Engineer: The target is a bacterial HEPN domain-containing protein: MTLPGVQQHASLAAGRWFELSLAEQLGNIGSEYERAWRWKRQGRQDYFEKAFARMLELLDLTLADRRWHNHRLKELTRLREQTCQEFNNEQRPGLSKYFLYFGILARSRA

The starting minibinder is: MKKTEEEIKKIDIFELFLDNLRALLEAFRLMDEQGEPMDGMENMSDEEIKEKLIKFIRKNFDKFSPKTKKVLEKIL

In silico complex, binder last:
């Protein structure tokens, strides 16, 4: 059996991601967000680009999760947009508390 | 019952923000702007975070956008 160029996130896309609560998904996205900022601050453009791409992939999986195709979809789309804008503006990581909040919620509710 | 009234007014703020992600983002931004940042969250319990958010929101309600005010008025 061959994995046709699909990354480890393919197994997440195949089902496990869609079994997570929204808080759990946002917490995992937050981990990639923090990693992306750490690499960016260190000037490690190659590692930053990989972490940033992974973060966007997870965000896009969350946006594809049909459970959120209601009033939450607009909010999540704006979150993706603001996340990208933050890295493009090269400001301090302003969304750290936001993602951390849901990571804490996920652990408290699990 | 005195706690019953408080319990009714204390909507599950985590669920409120899960359903209204932009309101939470606005709250954190305003906290930073007003010099009351939510620092050290990783060392805080759910209840400590909730209490701090509620206190800030009640104190600064008029500073929120109209859309966020509609979401947050339930916790006044």
């Amino acid at each position: 059996m061959t994995l046709p160029g699909v990354q480890q996130h393919a197994s997440l896309a195949a089902g496990r991601w869609f079994e997570l609560s929204l808080a759990e998904q946002l917490g995992n996205i937050g981990s990639e967000y923090e990693r992306a900022w750490r690499w960016k601050r260190q000037g490690r453009q190659d590692y930053f680009e990989k972490a940033f791409a992974r973060m966007l992939e997870l965000l896009d999986l969350t946006l594809a999760d049909r459970r959120w195709h209601n009033h939450r979809l607009k909010e999540l789309t704006r979150l993706r947009e603001q996340t990208c804008q933050e890295f493009n503006n090269e400001q301090r990581p302003g969304l750290s508390k936001y993602f951390l909040y849901f990571g804490i919620l996920a652990r408290s509710r699990a | 019952m005195k706690k019953t009234e408080e319990e009714i007014k204390k909507i599950d703020i985590f669920e409120l923000f899960l359903d209204n992600l932009r309101a939470l983002l606005e709250a954190f931004r305003l906290m930073d702007e007003q010099g009351e940042p939510m620092d050290g969250m990783e060392n805080m319990s759910d209840e400590e975070i909730k209490e701090k958010l509620i206190k800030f929101i009640r104190k600064n309600f008029d500073k929120f956008s109209p859309k966020t005010k509609k979401v947050l008025e339930k916790i006044l």

Analyst: All structures and binding effects here are computed predictions, not measurements.

Engineer: What does R29→F/E42→W do to the binder? R29 has no stable contact, and loop residue E42 grazes target L100 and I104.

Analyst: Predicted affinity falls sharply, so the starting design remains our template. The variant cannot be placed reliably on the target, leaving no contacts to explain why.

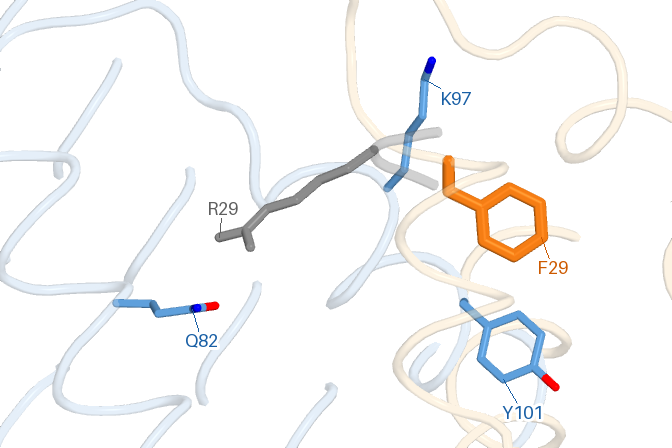
R29→F overlaid on the template's pose, with the old side chain gray, the new one orange, and target Q82, K97 and Y101 blue. Only one of the repeated predictions is pictured each time, with dashes for its possible hydrogen bonds; a bond that most other predictions lack is treated as absent in the text.

Engineer: And D12→H/M38→K, both in loops? D12 forms a salt bridge with target R109, while M38 brushes target K97.

Analyst: It is predicted to bind more weakly, with an uncertain pose. Removing an acid near R109 and adding a positive charge near K97 could both be unfavorable.

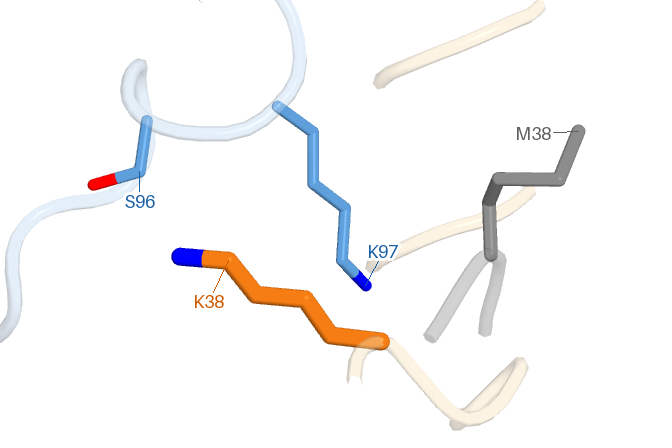
M38→K overlaid on the template's pose, beside target S96 and K97.

Engineer: What about D19→Y/L24→I? In helix 2, D19 touches target H71 and pairs with R72. In helix 3, L24 rests against target Y98, Y101 and F102.

Analyst: The modelled interface improves greatly, and this becomes the template. Y19 only skims target E75, and I24 keeps Y98. However, binder I13 now meets target Y101, while binder F14 trades Y101 for L22 and F102. That repacking may explain the gain, though neither substitution can be credited alone.

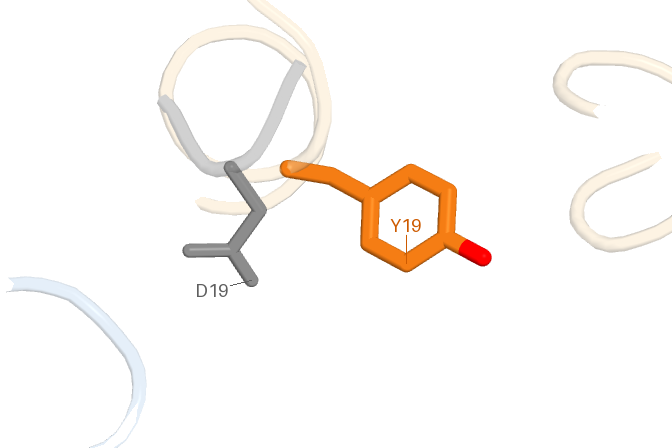
D19→Y, with the earlier binder overlaid on the variant's pose and no target residue close enough to draw.

Engineer: How does D12→E/M41→W fare? D12 pairs with target R109, and loop residue M41 nestles among target K97, L100, Y101 and I104.

Analyst: It comes out far behind in the prediction. E12 loses the bridge, W41 keeps only Y101, and binder D39 parts from target K97. A rigid ring probably fits this patch less well than flexible methionine.

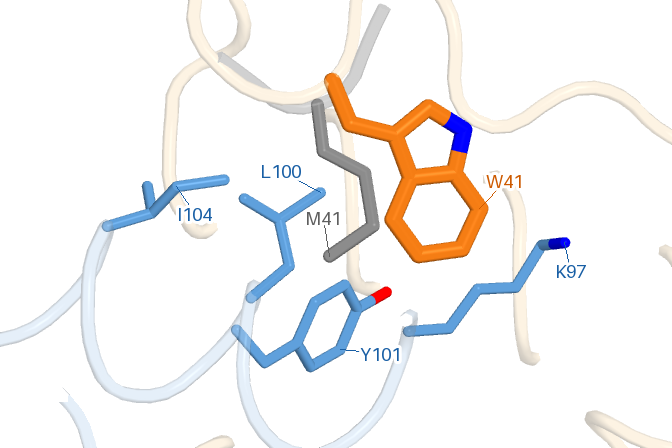
M41→W with target K97, L100, Y101 and I104.

Engineer: And L21→P/E73→K? In helix 3, L21 has a backbone hydrogen bond with target E75 and contacts R78, L79, Q82 and Y98. Binder E73 has no lasting contact.

Analyst: The modelled interface deteriorates badly. P21 touches E75 and Y98 without the hydrogen bond, and K73 stays unengaged. Binder F17 also loses its backbone bond with Y98, suggesting that proline disturbs the local helical geometry.

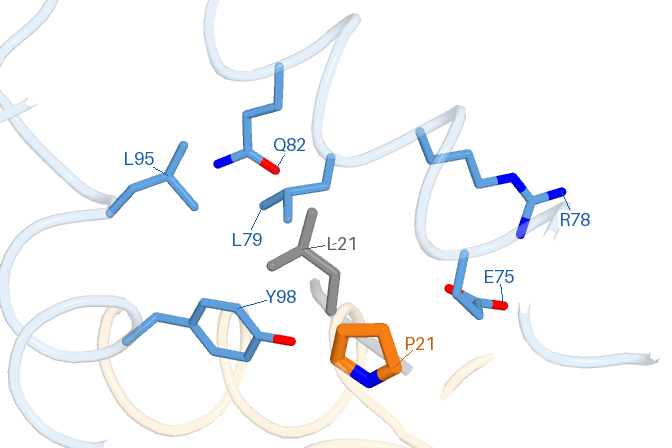
L21→P among target E75, R78, L79, Q82, L95 and Y98.

Engineer: What happens with D12→T/L18→E? D12 bridges to target R109, and L18, in helix 2, lies against target L22, R72 and F102.

Analyst: Predicted affinity falls steeply. T12 disengages, while E18 takes over R109 and keeps F102. Binder I13 and F14 also lose packing. A charge seems poorly suited to leucine's largely hydrophobic site, though the change at 12 may contribute.

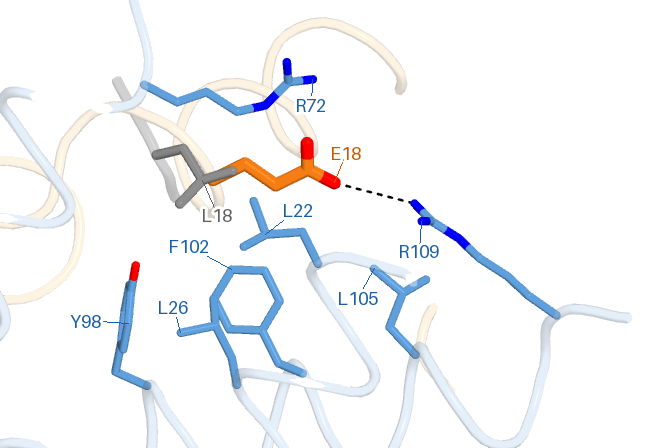
L18→E with target L22, L26, R72, Y98, F102, L105 and R109.

Engineer: And R22→A/I24→L? Binder R22 leans on target R78 despite their like charges, and I24 touches target Y98.

Analyst: This variant is predicted to bind much more weakly. A22 makes no stable contact, and L24 still meets Y98. Binder I13 and F14 lose the packing they gained earlier, hinting that isoleucine at 24 supports it, although losing the arginine could matter too.

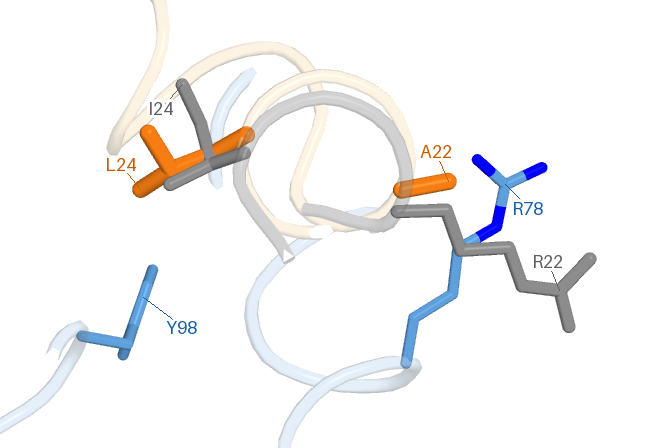
I24→L and R22→A beside target R78 and Y98.

Engineer: What of L18→A/L25→E? L18 contacts target L22, R72 and F102, while L25, in helix 3, contacts target Q82 and L95.

Analyst: It comes out far behind, with no dependable pose in the prediction. Shrinking one leucine and replacing the other with an acid plausibly strips hydrophobic contact from both helices.

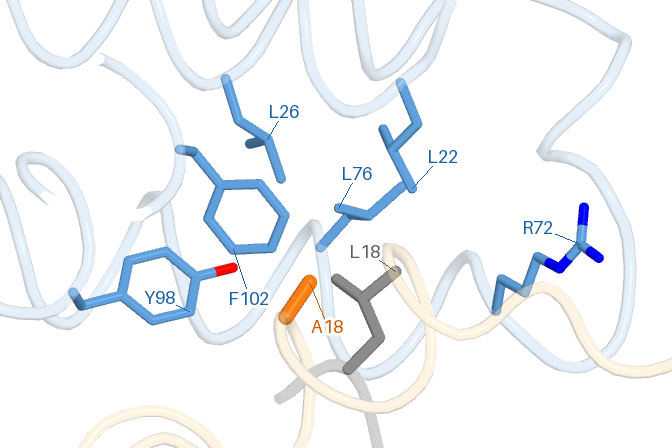
L18→A with target L22, L26, R72, L76, Y98 and F102.

Engineer: How about E15→V/F28→Y? In helix 2, E15 pairs with target R72, and in helix 3, F28 lies along target K97.

Analyst: The modelled interface deteriorates markedly. V15 has no stable partner, while Y28 touches K97 and Y98. The lost salt bridge or the cost of accommodating a hydroxyl may outweigh the added contact.

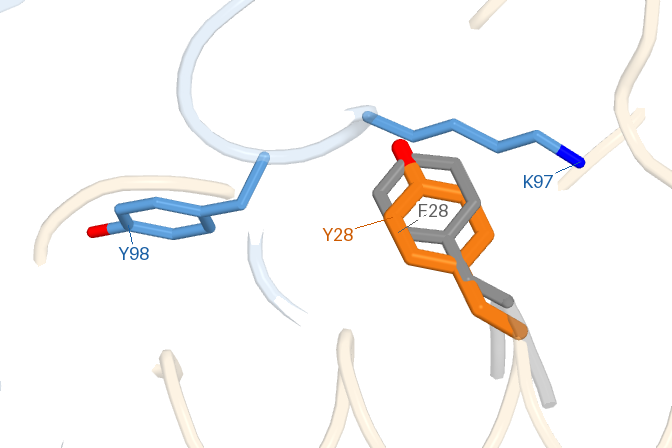
F28→Y beside target K97 and Y98.

Engineer: And F14→L/L18→G? Both helix 2 residues touch target L22, R72 and F102, and F14 also reaches A23 and L105.

Analyst: Predicted affinity falls a long way. L14 retains only F102, G18 loses contact, and binder F17 comes away from target Y98 and Y101. Glycine likely leaves a cavity and loosens the helix.

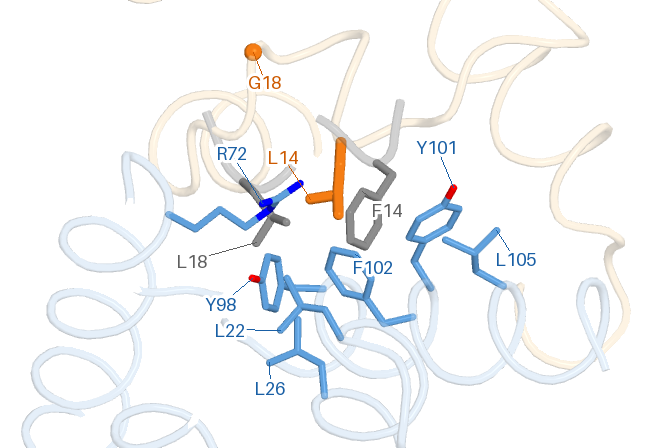
F14→L and L18→G with target L22, L26, R72, Y98, Y101, F102 and L105.

Engineer: What does R22→W/F28→D do? These residues rest on target R78 and K97, respectively.

Analyst: It is predicted to bind far more weakly, and its placement is unreliable. Tryptophan may crowd R78, or aspartate may poorly replace a ring against lysine's hydrocarbon stem, but no contacts confirm either idea.

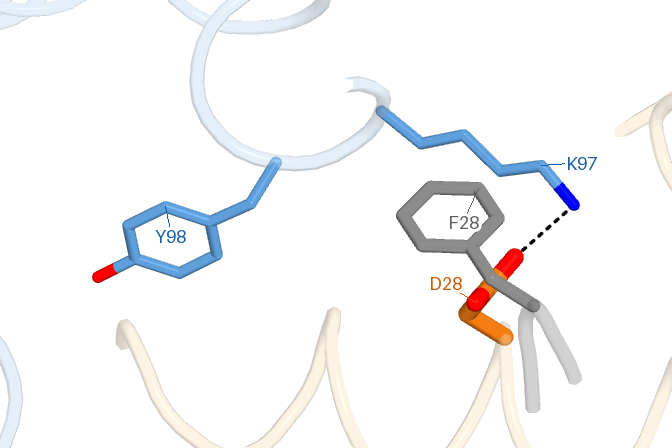
F28→D beside target K97 and Y98.

Engineer: And F17→Y/I49→L? In helix 2, F17 sits against target Y98, Y101 and F102, with a backbone bond to Y98. In helix 4, I49 touches target Y101 and I104.

Analyst: The pair comes out far behind in the prediction. Y17 keeps the same contacts, and L49 loses just I104. These small changes do not explain so large a drop.

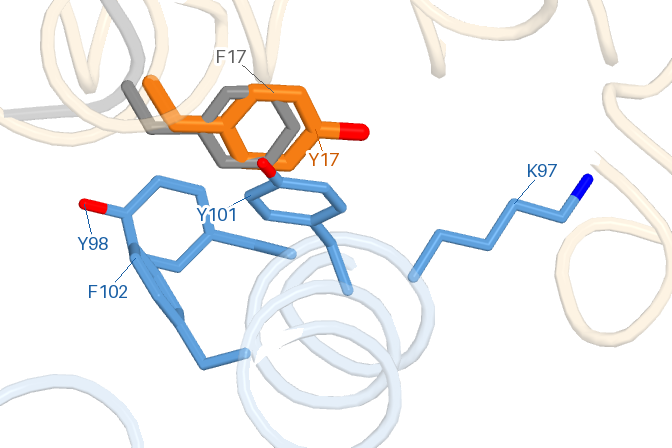
F17→Y among target K97, Y98, Y101 and F102.

Engineer: What about Y19→D/L21→P? Y19 skims target E75, while L21 bonds to it and contacts R78, L79, Q82 and Y98.

Analyst: Predicted affinity falls. P21 again touches only E75 and Y98, while D19 hydrogen-bonds to target H71 and pairs with R72. Those polar links may explain why the loss is milder than with L21→P/E73→K.

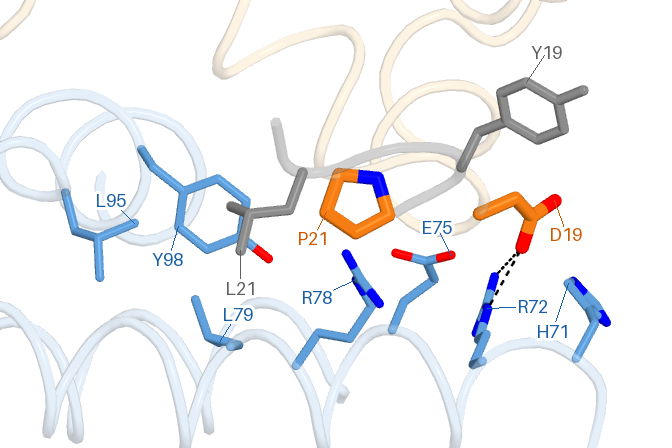
L21→P and Y19→D with target H71, R72, E75, R78, L79, L95 and Y98.

Engineer: How does D12→E/F28→N fare? D12 pairs with target R109, and F28 rests on target K97.

Analyst: The modelled interface deteriorates severely. E12 merely grazes R109, and N28 still meets K97, but the binder shifts and its F14 leaves target L22 and F102. The short acid, the ring or both may help position the binder.

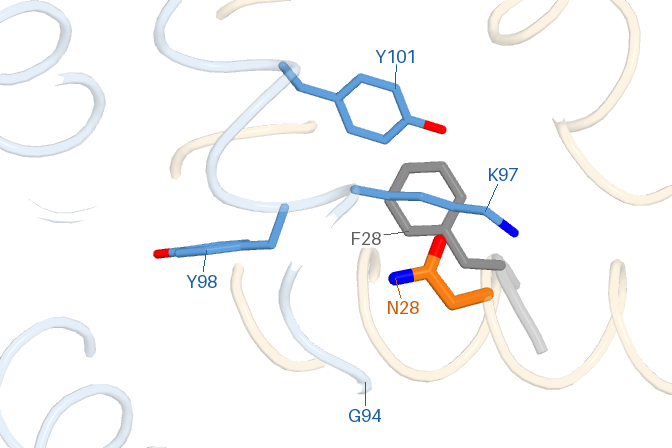
F28→N with target G94, K97, Y98 and Y101.

Engineer: And L18→F/E42→R? L18 contacts target L22, R72 and F102, while E42 brushes target L100 and I104.

Analyst: Predicted affinity is essentially unchanged, so the template stays. F18 adds target L26, E75 and L76, and R42 settles on L100, but binder D39 loses its bridge to target K97. The site around 18 apparently has room for a larger hydrophobic group.

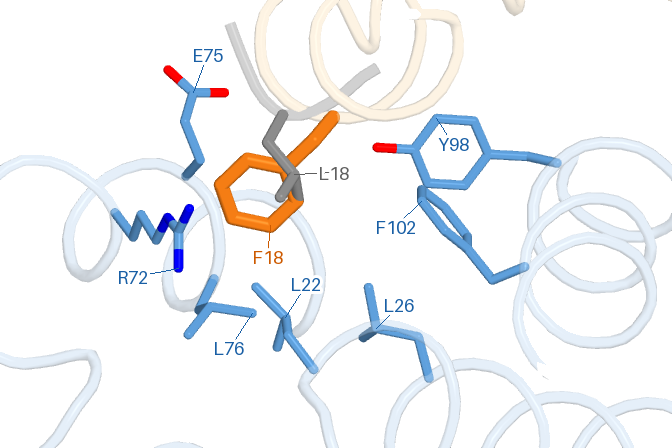
L18→F among target L22, L26, R72, E75, L76, Y98 and F102.

Engineer: What happens with F14→E/Y19→D? F14 touches target L22, A23, R72, F102 and L105, and Y19 skims target E75.

Analyst: This variant is predicted to bind more tightly and becomes the template. E14 keeps L105, pairs with target R109 and makes a backbone hydrogen bond with Y101. D19 bonds to target H71 and pairs with R72, which binder E15 releases. Matching acids to these arginines probably offsets the lost aromatic packing, though the substitutions' separate effects are unknown.

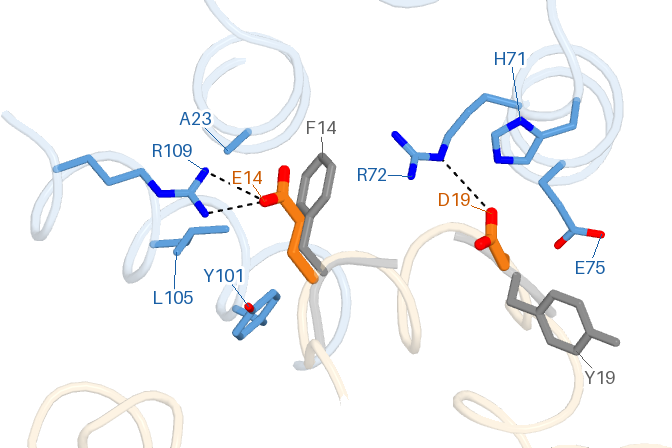
F14→E and Y19→D with target A23, H71, R72, E75, Y101, L105 and R109.

Engineer: Which design ranks highest overall?

Analyst: That template, which comes out far ahead of the start in the prediction and has a confidently modelled interface. With D19 restored, its net substitutions are F14→E/L24→I: MKKTEEEIKKIDIEELFLDNLRAILEAFRLMDEQGEPMDGMENMSDEEIKEKLIKFIRKNFDKFSPKTKKVLEKIL

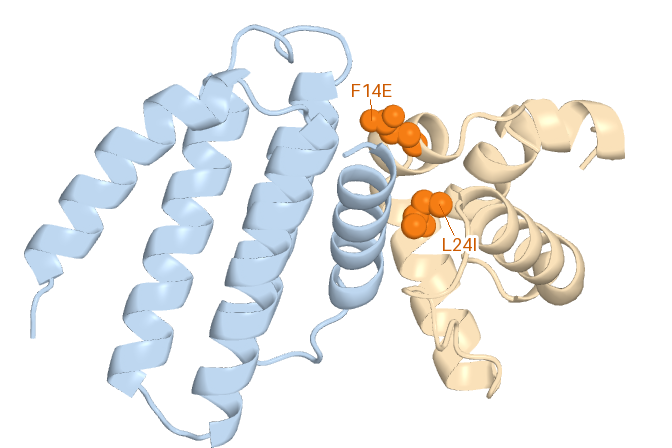
The whole final complex, with the target pale blue, the binder pale orange, and side chains differing from the start as orange spheres.

Engineer: So what does this target want from a binder?

Analyst: The predictions favor a hydrophobic center. Binder F17 covers target Y98, Y101 and F102, with I13 also on Y101. Leucine, or perhaps phenylalanine, at 18 meets target L22 and F102, while L21 and L25 cover the target's L79, L95 and Y98. Isoleucine appears preferable at 24, possibly indirectly. F28 and flexible M41 suit the surface around target K97.

Around that center, they favor acids facing the target's basic residues: E14 toward R109, D19 toward R72, and D32 toward R92 and K97. They also favor keeping binder D12 and R22, since every variant replacing either falls behind.

They disfavor proline at 21, tiny or acidic residues at 18, more polar replacements at 25 or 28, and tryptophan at 41. Because the substitutions come in pairs, each single-position preference remains an inference.